# Mutations in a minibinder against a cupin domain

The target was a cupin type-2 domain-containing protein from Pseudomonadota, and the sequence used may represent a single domain of it. The binding site spanned strand residues, neighbouring loops and a helical stretch.

Target sequence: MALHHAVSGEKIALQRGDDDIAHFTSVALVKTEHMELIRLVLPVERPIPEHRVDGEVTIVCLEGEIAIDAHDKTTTLQPNEMVYLAGSVPHTVRALKDAVALMTILMGPERSGGPSDDPSGAPPK

Starting minibinder, 67 residues: SSEEDKKEALWLLGYARLAKNIVPTPEEVDELEAKLNKYASFLTPEQREEAKELIEEMKAKVAARAQ

In silico complex, binder last:
């Protein structure tokens, strides 16, 4: 069964304990021009190495226990705890116990590779 | 075992979905592509197509950053 991105107003169940794709693979739940929501599956043996995202990030622990290394610190998340990371902050994400998280990425305007952002004509929010 | 290989394939695909939003090195993209190709037989044709598209997107971002 192909995973469906939610439409506006559609309820999303974050706890999907019985689907084999939901057990073993991270999936995008919502993808728009400006944001992406990912249900992140994070086994203890598969840390996400140091990386950065070109956009602001939140990570909410749903199951298990997550360690986030950023700003020369390690922050641990239990279920129902979250962290915010500013854009381009280098971080690692690893499970201390097999984990599931909701990751939100707020994407900025498409990077053109130069300082040529055009502020005129910005679309309404 | 084939069950463990299927889990690896699904993990790698899920990681690729995340990684397109990450700033990976060229080496990291090449390594991920190689791993996805190694386990491709455990993915559906639709999942293989998705994986190829994700890798191409990451390669384009890496090339743009090399400026």
């Amino acid at each position: 069964m192909a995973l469906h991105h939610a439409v506006s107003g559609e309820k999303i169940a974050l706890q999907r304990g019985d689907d084999d794709i939901a057990h073993f693979t991270s999936v995008a739940l919502v993808k728009t021009e400006h944001m992406e929501l990912i249900r992140l599956v994070l086994p203890v043996e598969r840390p996400i190495p140091e990386h950065r995202v070109d956009g602001e990030v939140t990570i909410v622990c749903l199951e298990g226990e997550i360690a986030i290394d950023a700003h020369d610190k390690t922050t641990t998340l239990q279920p129902n705890e979250m962290v915010y990371l500013a854009g381009s902050v280098p971080h690692t994400v690893r499970a201390l116990k097999d984990a599931v998280a909701l990751m939100t990425i707020l994407m900025g305007p498409e990077r053109s590779g130069g300082p040529s952002d055009d502020p005129s004509g910005a679309p309404p929010k | 075992s084939s069950e463990e290989d299927k889990k690896e394939a699904l993990w790698l695909l899920g990681y690729a979905r995340l990684a397109k939003n990450i700033v990976p090195t060229p080496e990291e993209v090449d390594e991920l592509e190689a791993k996805l190709n190694k386990y491709a037989s455990f993915l559906t044709p639709e999942q293989r197509e998705e994986a190829k598209e994700l890798i191409e997107e990451m390669k384009a971002k890496v090339a743009a950053r090399a400026q």

All structures and changes in binding were computed, not measured.

The starting binder met the target through its first helix and the following loop. Binder K7, L10, G14 and R17 lay along target F24 to V27, while binder E8 and W11 met target R46. Farther along, binder L18 and N21 reached the target's strands, and binder I22 and V23 rested on target H51 and R52. Each mutant was made from the best design so far, called the baseline, and compared with it. Mutated positions always refer to the binder.

## The first helix and the adjoining loop

The mutation L to H at position 10 seemed, in the prediction, to hurt binding. The leucine's backbone had formed a hydrogen bond to target T25, and the mutant could not be placed reliably on the target. Histidine offers the same backbone, so its more polar, differently shaped side chain was probably responsible.

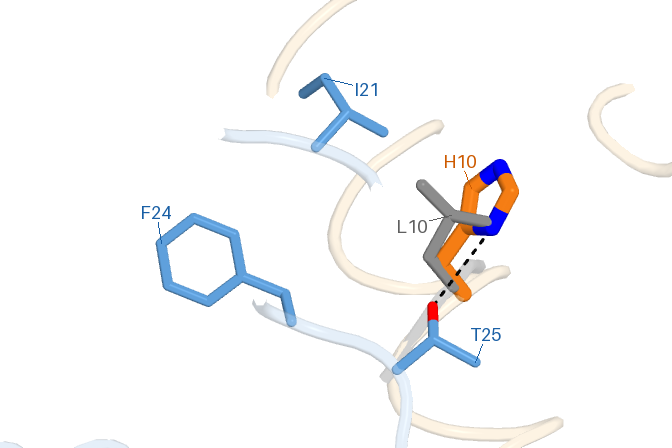
L to H at position 10, with the old side chain in gray, the new one in orange and target I21, F24 and T25 in blue. Dashes in these pictures mark polar contacts in a single prediction; the text goes by what most predictions agree on, which may be fewer bonds.

Modelling E to Y at position 8, R to Y at position 17 and V to T at position 23 suggested poorer binding. Binder E8 had formed a salt bridge with target R46, binder R17 had hydrogen-bonded to target T25 and S26, and binder V23 had paired backbones with target R52. No dependable arrangement emerged, and the mutations' effects could not be separated.

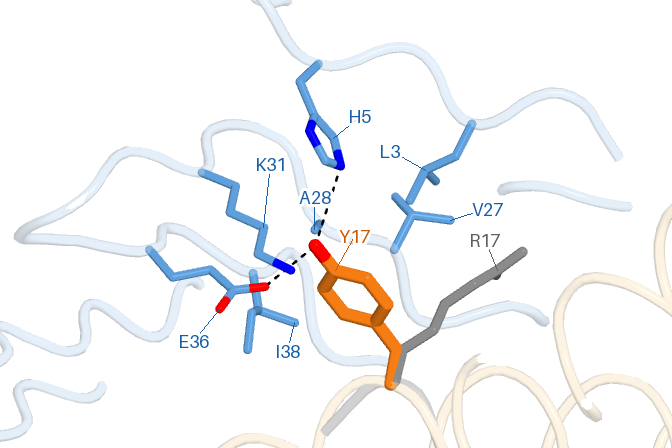
R to Y at position 17, shown with target V27, A28, K31 and E36.

The predicted effect of I to F at position 22 was an improvement. Isoleucine had touched only target H51, whereas phenylalanine also reached target I48 and V53. The larger ring may have helped in this design by covering more nonpolar surface. This mutant became the baseline.

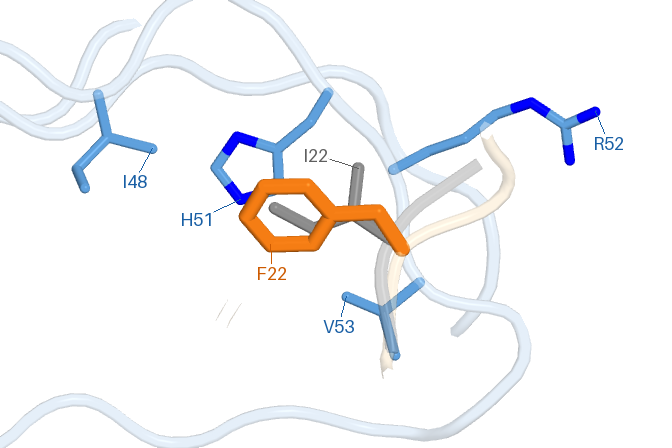
I to F at position 22, with target I48, H51, R52 and V53.

Together, W to D at position 11, G to S at position 14 and V to E at position 23 appeared to hurt predicted binding badly. Binder W11 had lain against target P43 and R46, and the other positions had made backbone hydrogen bonds to target T25 and R52. The mutant's placement was uncertain. Exchanging nonpolar side chains for acids was one plausible cause.

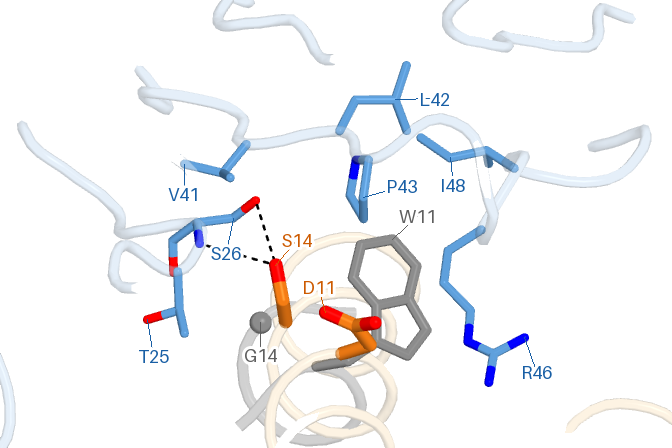
W to D at position 11 and G to S at position 14, with target T25, P43 and R46.

## The third helix and the face toward target I48

Modelling E to N at position 50 pointed to poorer binding. Neither side chain at this third-helix position kept a stable contact with the target, so the contacts did not explain the result.

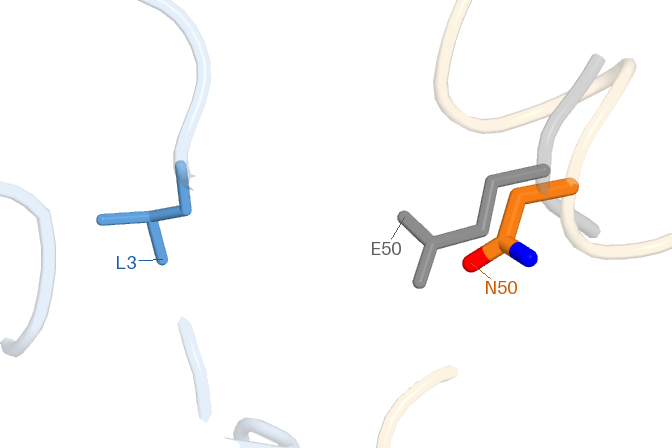
E to N at position 50, with target L3.

The computed effect of E to D at position 8, W to Y at position 11 and L to M at position 18 was a large reduction in binding. The original residues had engaged target R46, P43, I48 and M103, but the mutant found no convincing position. Every mutation preserved its chemical class, which suggested that length or shape mattered somewhere in this group.

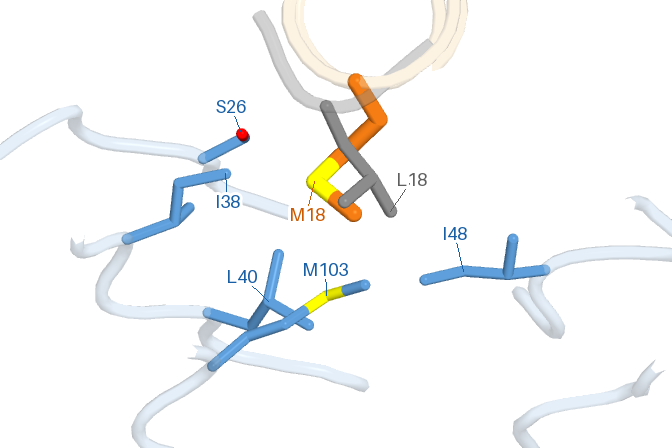
L to M at position 18, with target I38, L40, I48 and M103.

Combining L to R at position 18, E to P at position 57 and R to D at position 65 seemed very harmful to modelled binding, and left no reliable complex. Arginine brought a charge to where leucine had met nonpolar target I48 and M103. Proline removed an acid that had paired with target K31 and may have distorted the third helix. Any relief of repulsion between binder R65 and target R52 was evidently insufficient.

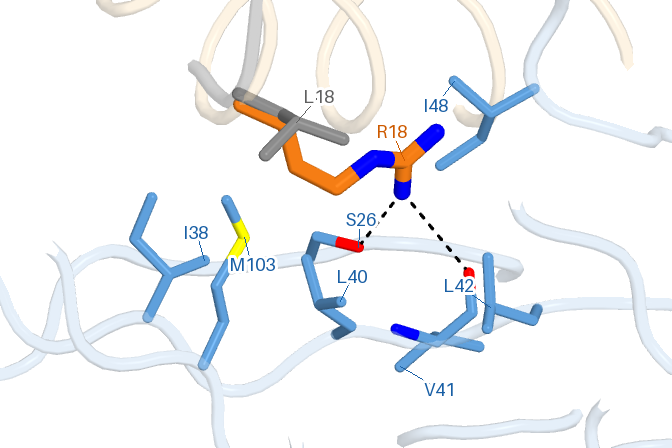
L to R at position 18, with target I38, L40, I48 and M103.

Calculations on G to S at position 14, Y to W at position 15 and E to D at position 53 suggested poorer binding. Tryptophan retained the tyrosine's contacts with target I48 and P49, and position 53 stayed out of steady contact. Serine touched target T25, but the backbone hydrogen bonds to that residue from binder positions 10 and 14 disappeared, and binder W11 left target P43. A side chain at position 14 may have hindered the helix's close approach.

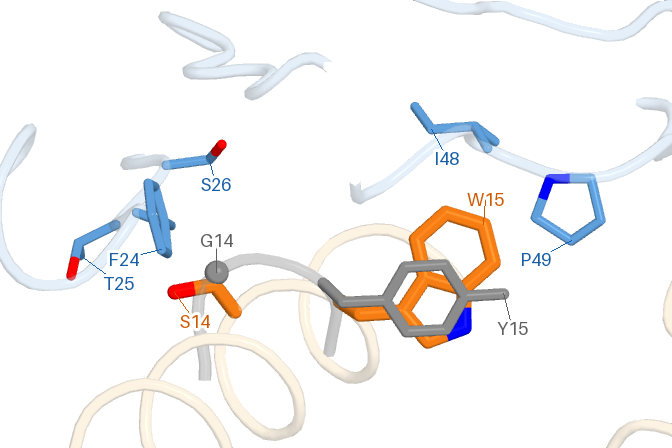
G to S at position 14 and Y to W at position 15, with target T25, I48 and P49.

For Y to I at position 15 alone, the predicted effect was a large reduction in binding. Tyrosine had rested on target I48 and P49, and the isoleucine mutant had no trustworthy placement. Since tryptophan had kept those contacts, a broad aromatic ring probably suited this spot better than a short, branched side chain.

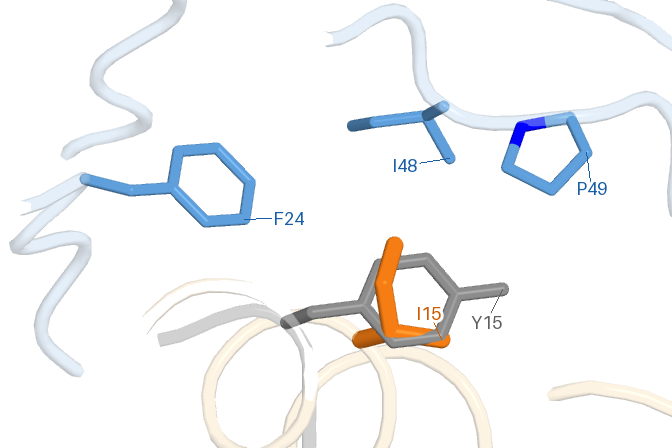
Y to I at position 15, with target F24, I48 and P49.

## The strand surface and its borders

The mutation L to Y at position 18 seemed to help predicted binding. Leucine had contacted target I48 and M103. Tyrosine kept these, extended to target I38, L40, H51, V53 and I105, and hydrogen-bonded to target H51 and H91. Its ring and hydroxyl apparently matched a nonpolar pocket that also held polar histidines. Binder N21 gained a backbone hydrogen bond with target D54 as well, and the mutant became the baseline.

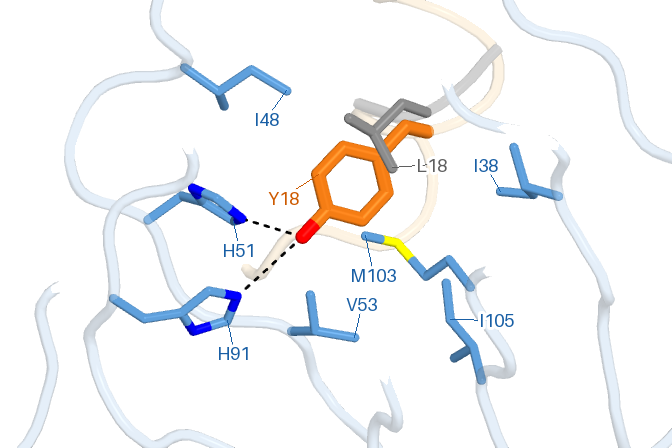
L to Y at position 18, with target I38, H51, H91, M103 and I105.

Modelling L to R at position 10, G to A at position 14 and V to I at position 23 suggested much poorer binding. Isoleucine preserved the backbone pairing with target R52 and added contacts with target V53 and S88. However, arginine lost the leucine's hold on target I21 and T25, and alanine touched target F24 instead of bonding to T25. Binder K7, W11 and Y15 also lost contacts, so a shifted helix may have outweighed any gain in the loop.

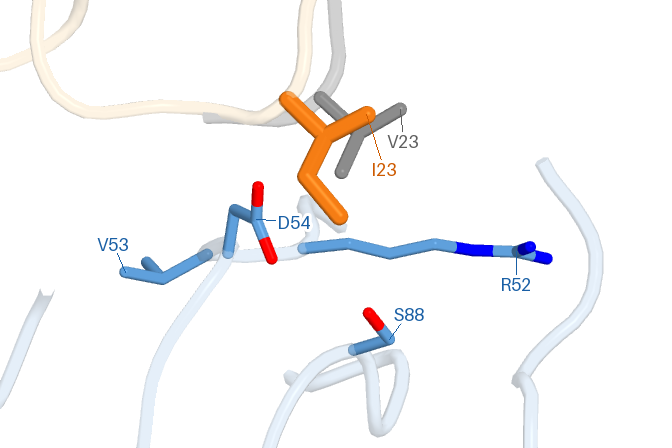
V to I at position 23, with target R52, V53, D54 and S88.

The joint effect of K to L at position 6, N to F at position 21 and Q to M at position 47 was an improvement in computed binding. Phenylalanine gave up the asparagine's hydrogen bond to target E36 but lay against target E36, I38, I105 and M107, keeping the backbone bond with target D54. Position 6 had no lasting contact, and position 47 only grazed target I21. Wider nonpolar packing was a plausible explanation, though it was not isolated. All three mutations entered the baseline.

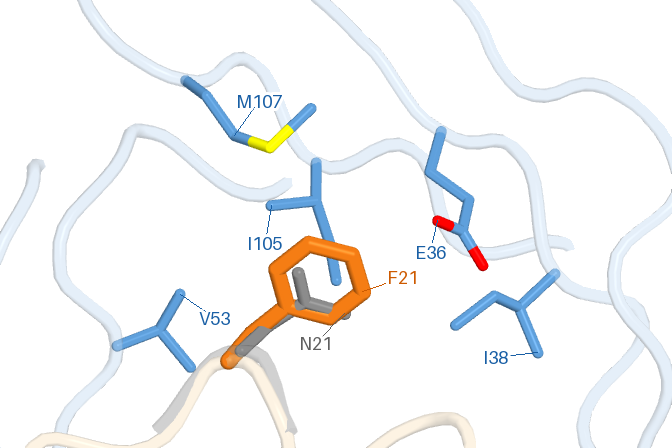
N to F at position 21, with target E36, I38, I105 and M107.

The set of R to W at position 17, F to M at position 21 and E to M at position 50 appeared to hurt predicted binding severely. Tryptophan met target H5, V27 and A28 but lacked the arginine's hydrogen bonds to target T25 and S26. Binder M21 lost target I38 and the backbone bond with target D54, and binder Y18 packed less extensively. Closer contact between binder M50 and target L3 did not compensate.

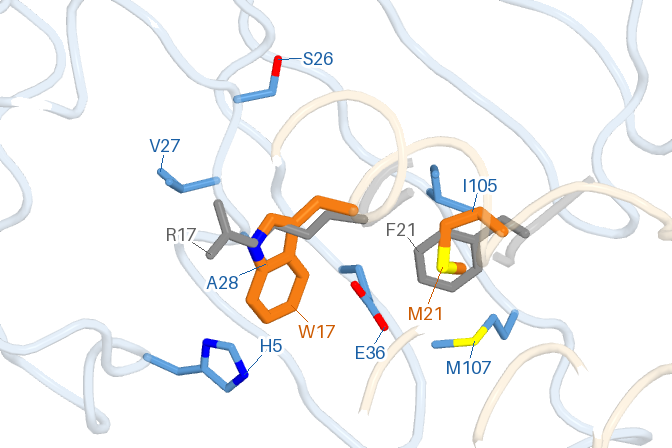
F to M at position 21 and R to W at position 17, with target H5, V27, E36 and I105.

## Target T25, the pocket and the neighbouring loops

Calculations on L to Y at position 13 indicated far poorer binding. Leucine had only brushed target T25, and tyrosine only brushed target S26. Yet binder L10, G14 and R17 all lost their hydrogen bonds to target T25, and the arginine formed a salt bridge with target E36. Extra bulk at the interface edge had probably disturbed the seating of the helix.

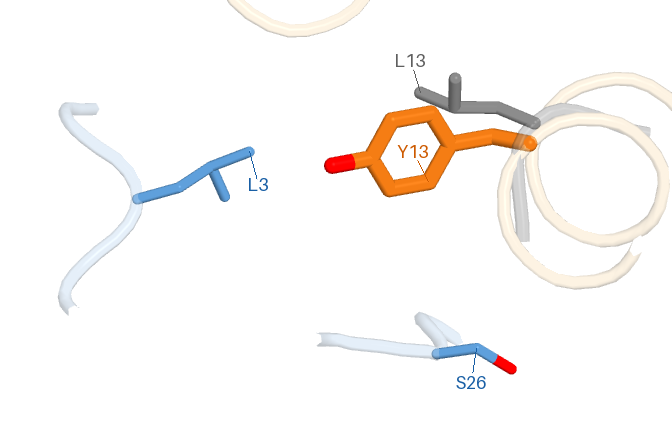
L to Y at position 13, with target L3 and S26.

The modelled effect of reverting Y to L at position 18 was a large reduction in binding. The side chain's contacts shrank to target I48 and M103, and the hydrogen bonds to target H51 and H91 vanished. Binder F21 and V23 also lost their backbone pairing with target D54 and R52, suggesting that the tyrosine helped hold that stretch in register.

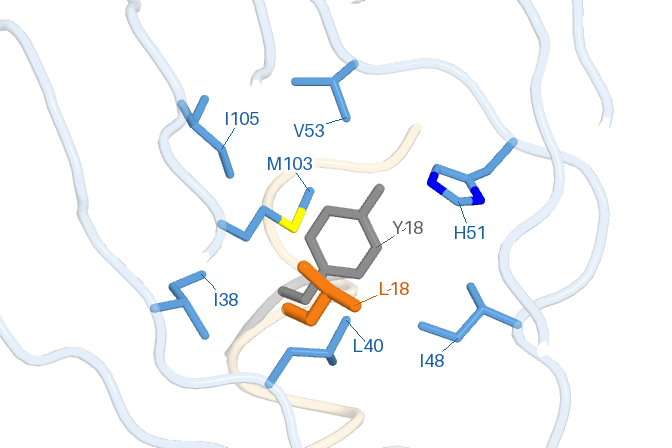
Y to L at position 18, with target I38, I48, H51 and M103.

A mutant with L to K at position 10, F to N at position 21 and A to Q at position 66 seemed to bind less well in the prediction. Lysine lost the leucine's packing against target I21 and F24 and its backbone bond to target T25. Asparagine recovered the hydrogen bond to target E36 but gave up target I38 and M107, while position 66 made no steady contact. Either loss of nonpolar packing could have contributed.

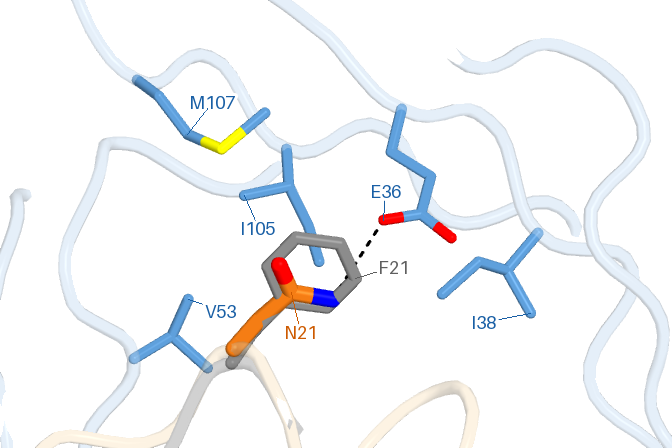
F to N at position 21, with target E36, I38, I105 and M107.

Modelling F to M at position 22, P to L at position 24 and A to S at position 51 suggested better binding. Methionine kept the contact with target H51 but not V53, and positions 24 and 51 had no consistent target contact before or after. Binder Y15 also left target I48, and binder Y18 left target L40. The contacts did not account for the gain, and all three mutations were carried forward.

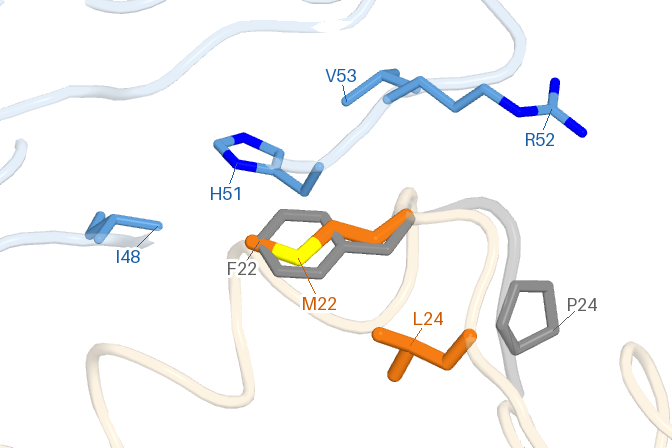
F to M at position 22 and P to L at position 24, with target I48, H51, R52 and V53.

Against that baseline, the predicted effect of K to R at position 7, E to N at position 8 and R to D at position 17 was a large reduction in binding. Position 7 lost target F24, and position 8 traded its salt bridge with target R46 for a hydrogen bond. Aspartate bonded to the backbone of target A28 but sat near the like charge of target E36. Binder positions 10, 14 and 17 no longer hydrogen-bonded to target T25, which probably added to the cost.

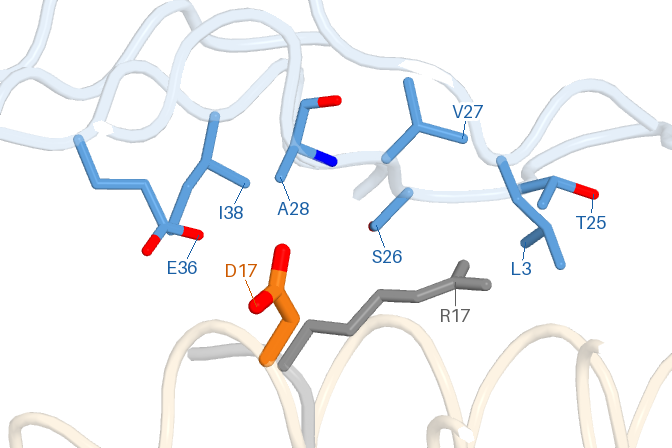
R to D at position 17, with target T25, S26, A28 and E36.

## The whole interface

The best design carried K to L at position 6, L to Y at position 18, N to F at position 21, I to M at position 22 (by way of F), P to L at position 24, Q to M at position 47 and A to S at position 51. It was predicted to bind far better than the starting design, and its interface was modelled with confidence. From the third helix, binder M47 rested on target I21 and binder R65 formed a salt bridge with target D54.

Final sequence: SSEEDLKEALWLLGYARYAKFMVLTPEEVDELEAKLNKYASFLTPEMREESKELIEEMKAKVAARAQ

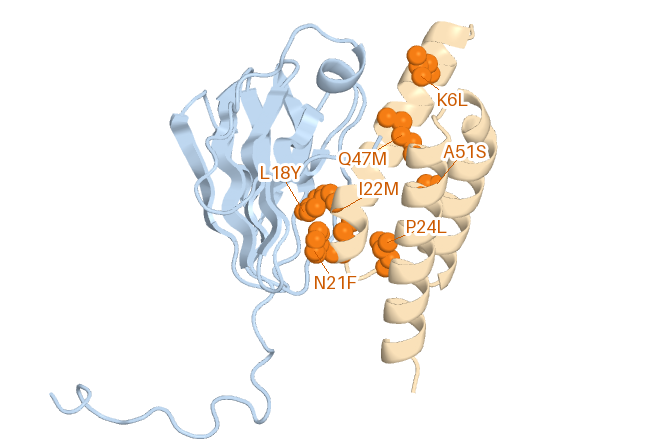
The final complex, with the target in pale blue, the binder in pale orange and side chains that differ from the start as orange spheres.

The predictions most clearly favored tyrosine at binder position 18, where its ring filled the nonpolar pocket and it hydrogen-bonded to target H51 and H91. They also favored a sizeable nonpolar residue, phenylalanine or methionine, at position 22 against target H51, and tyrosine over isoleucine at position 15. Phenylalanine at position 21 was supported only in combination with other mutations. The better designs paired the binder's backbone at positions 21 and 23 with target D54 and R52.

Along the first helix, the favored binder kept leucine at position 10, glycine at 14 and arginine at 17, all hydrogen-bonded to target T25. It also kept K7 against target F24, and E8 and W11 against target R46, although most of these preferences rested on combined mutations. The predictions argued against polar or charged residues at position 10, added bulk at 13 or 14, an acid at 17 near target E36, and exchanging the tyrosine at 18 for a smaller, purely nonpolar side chain.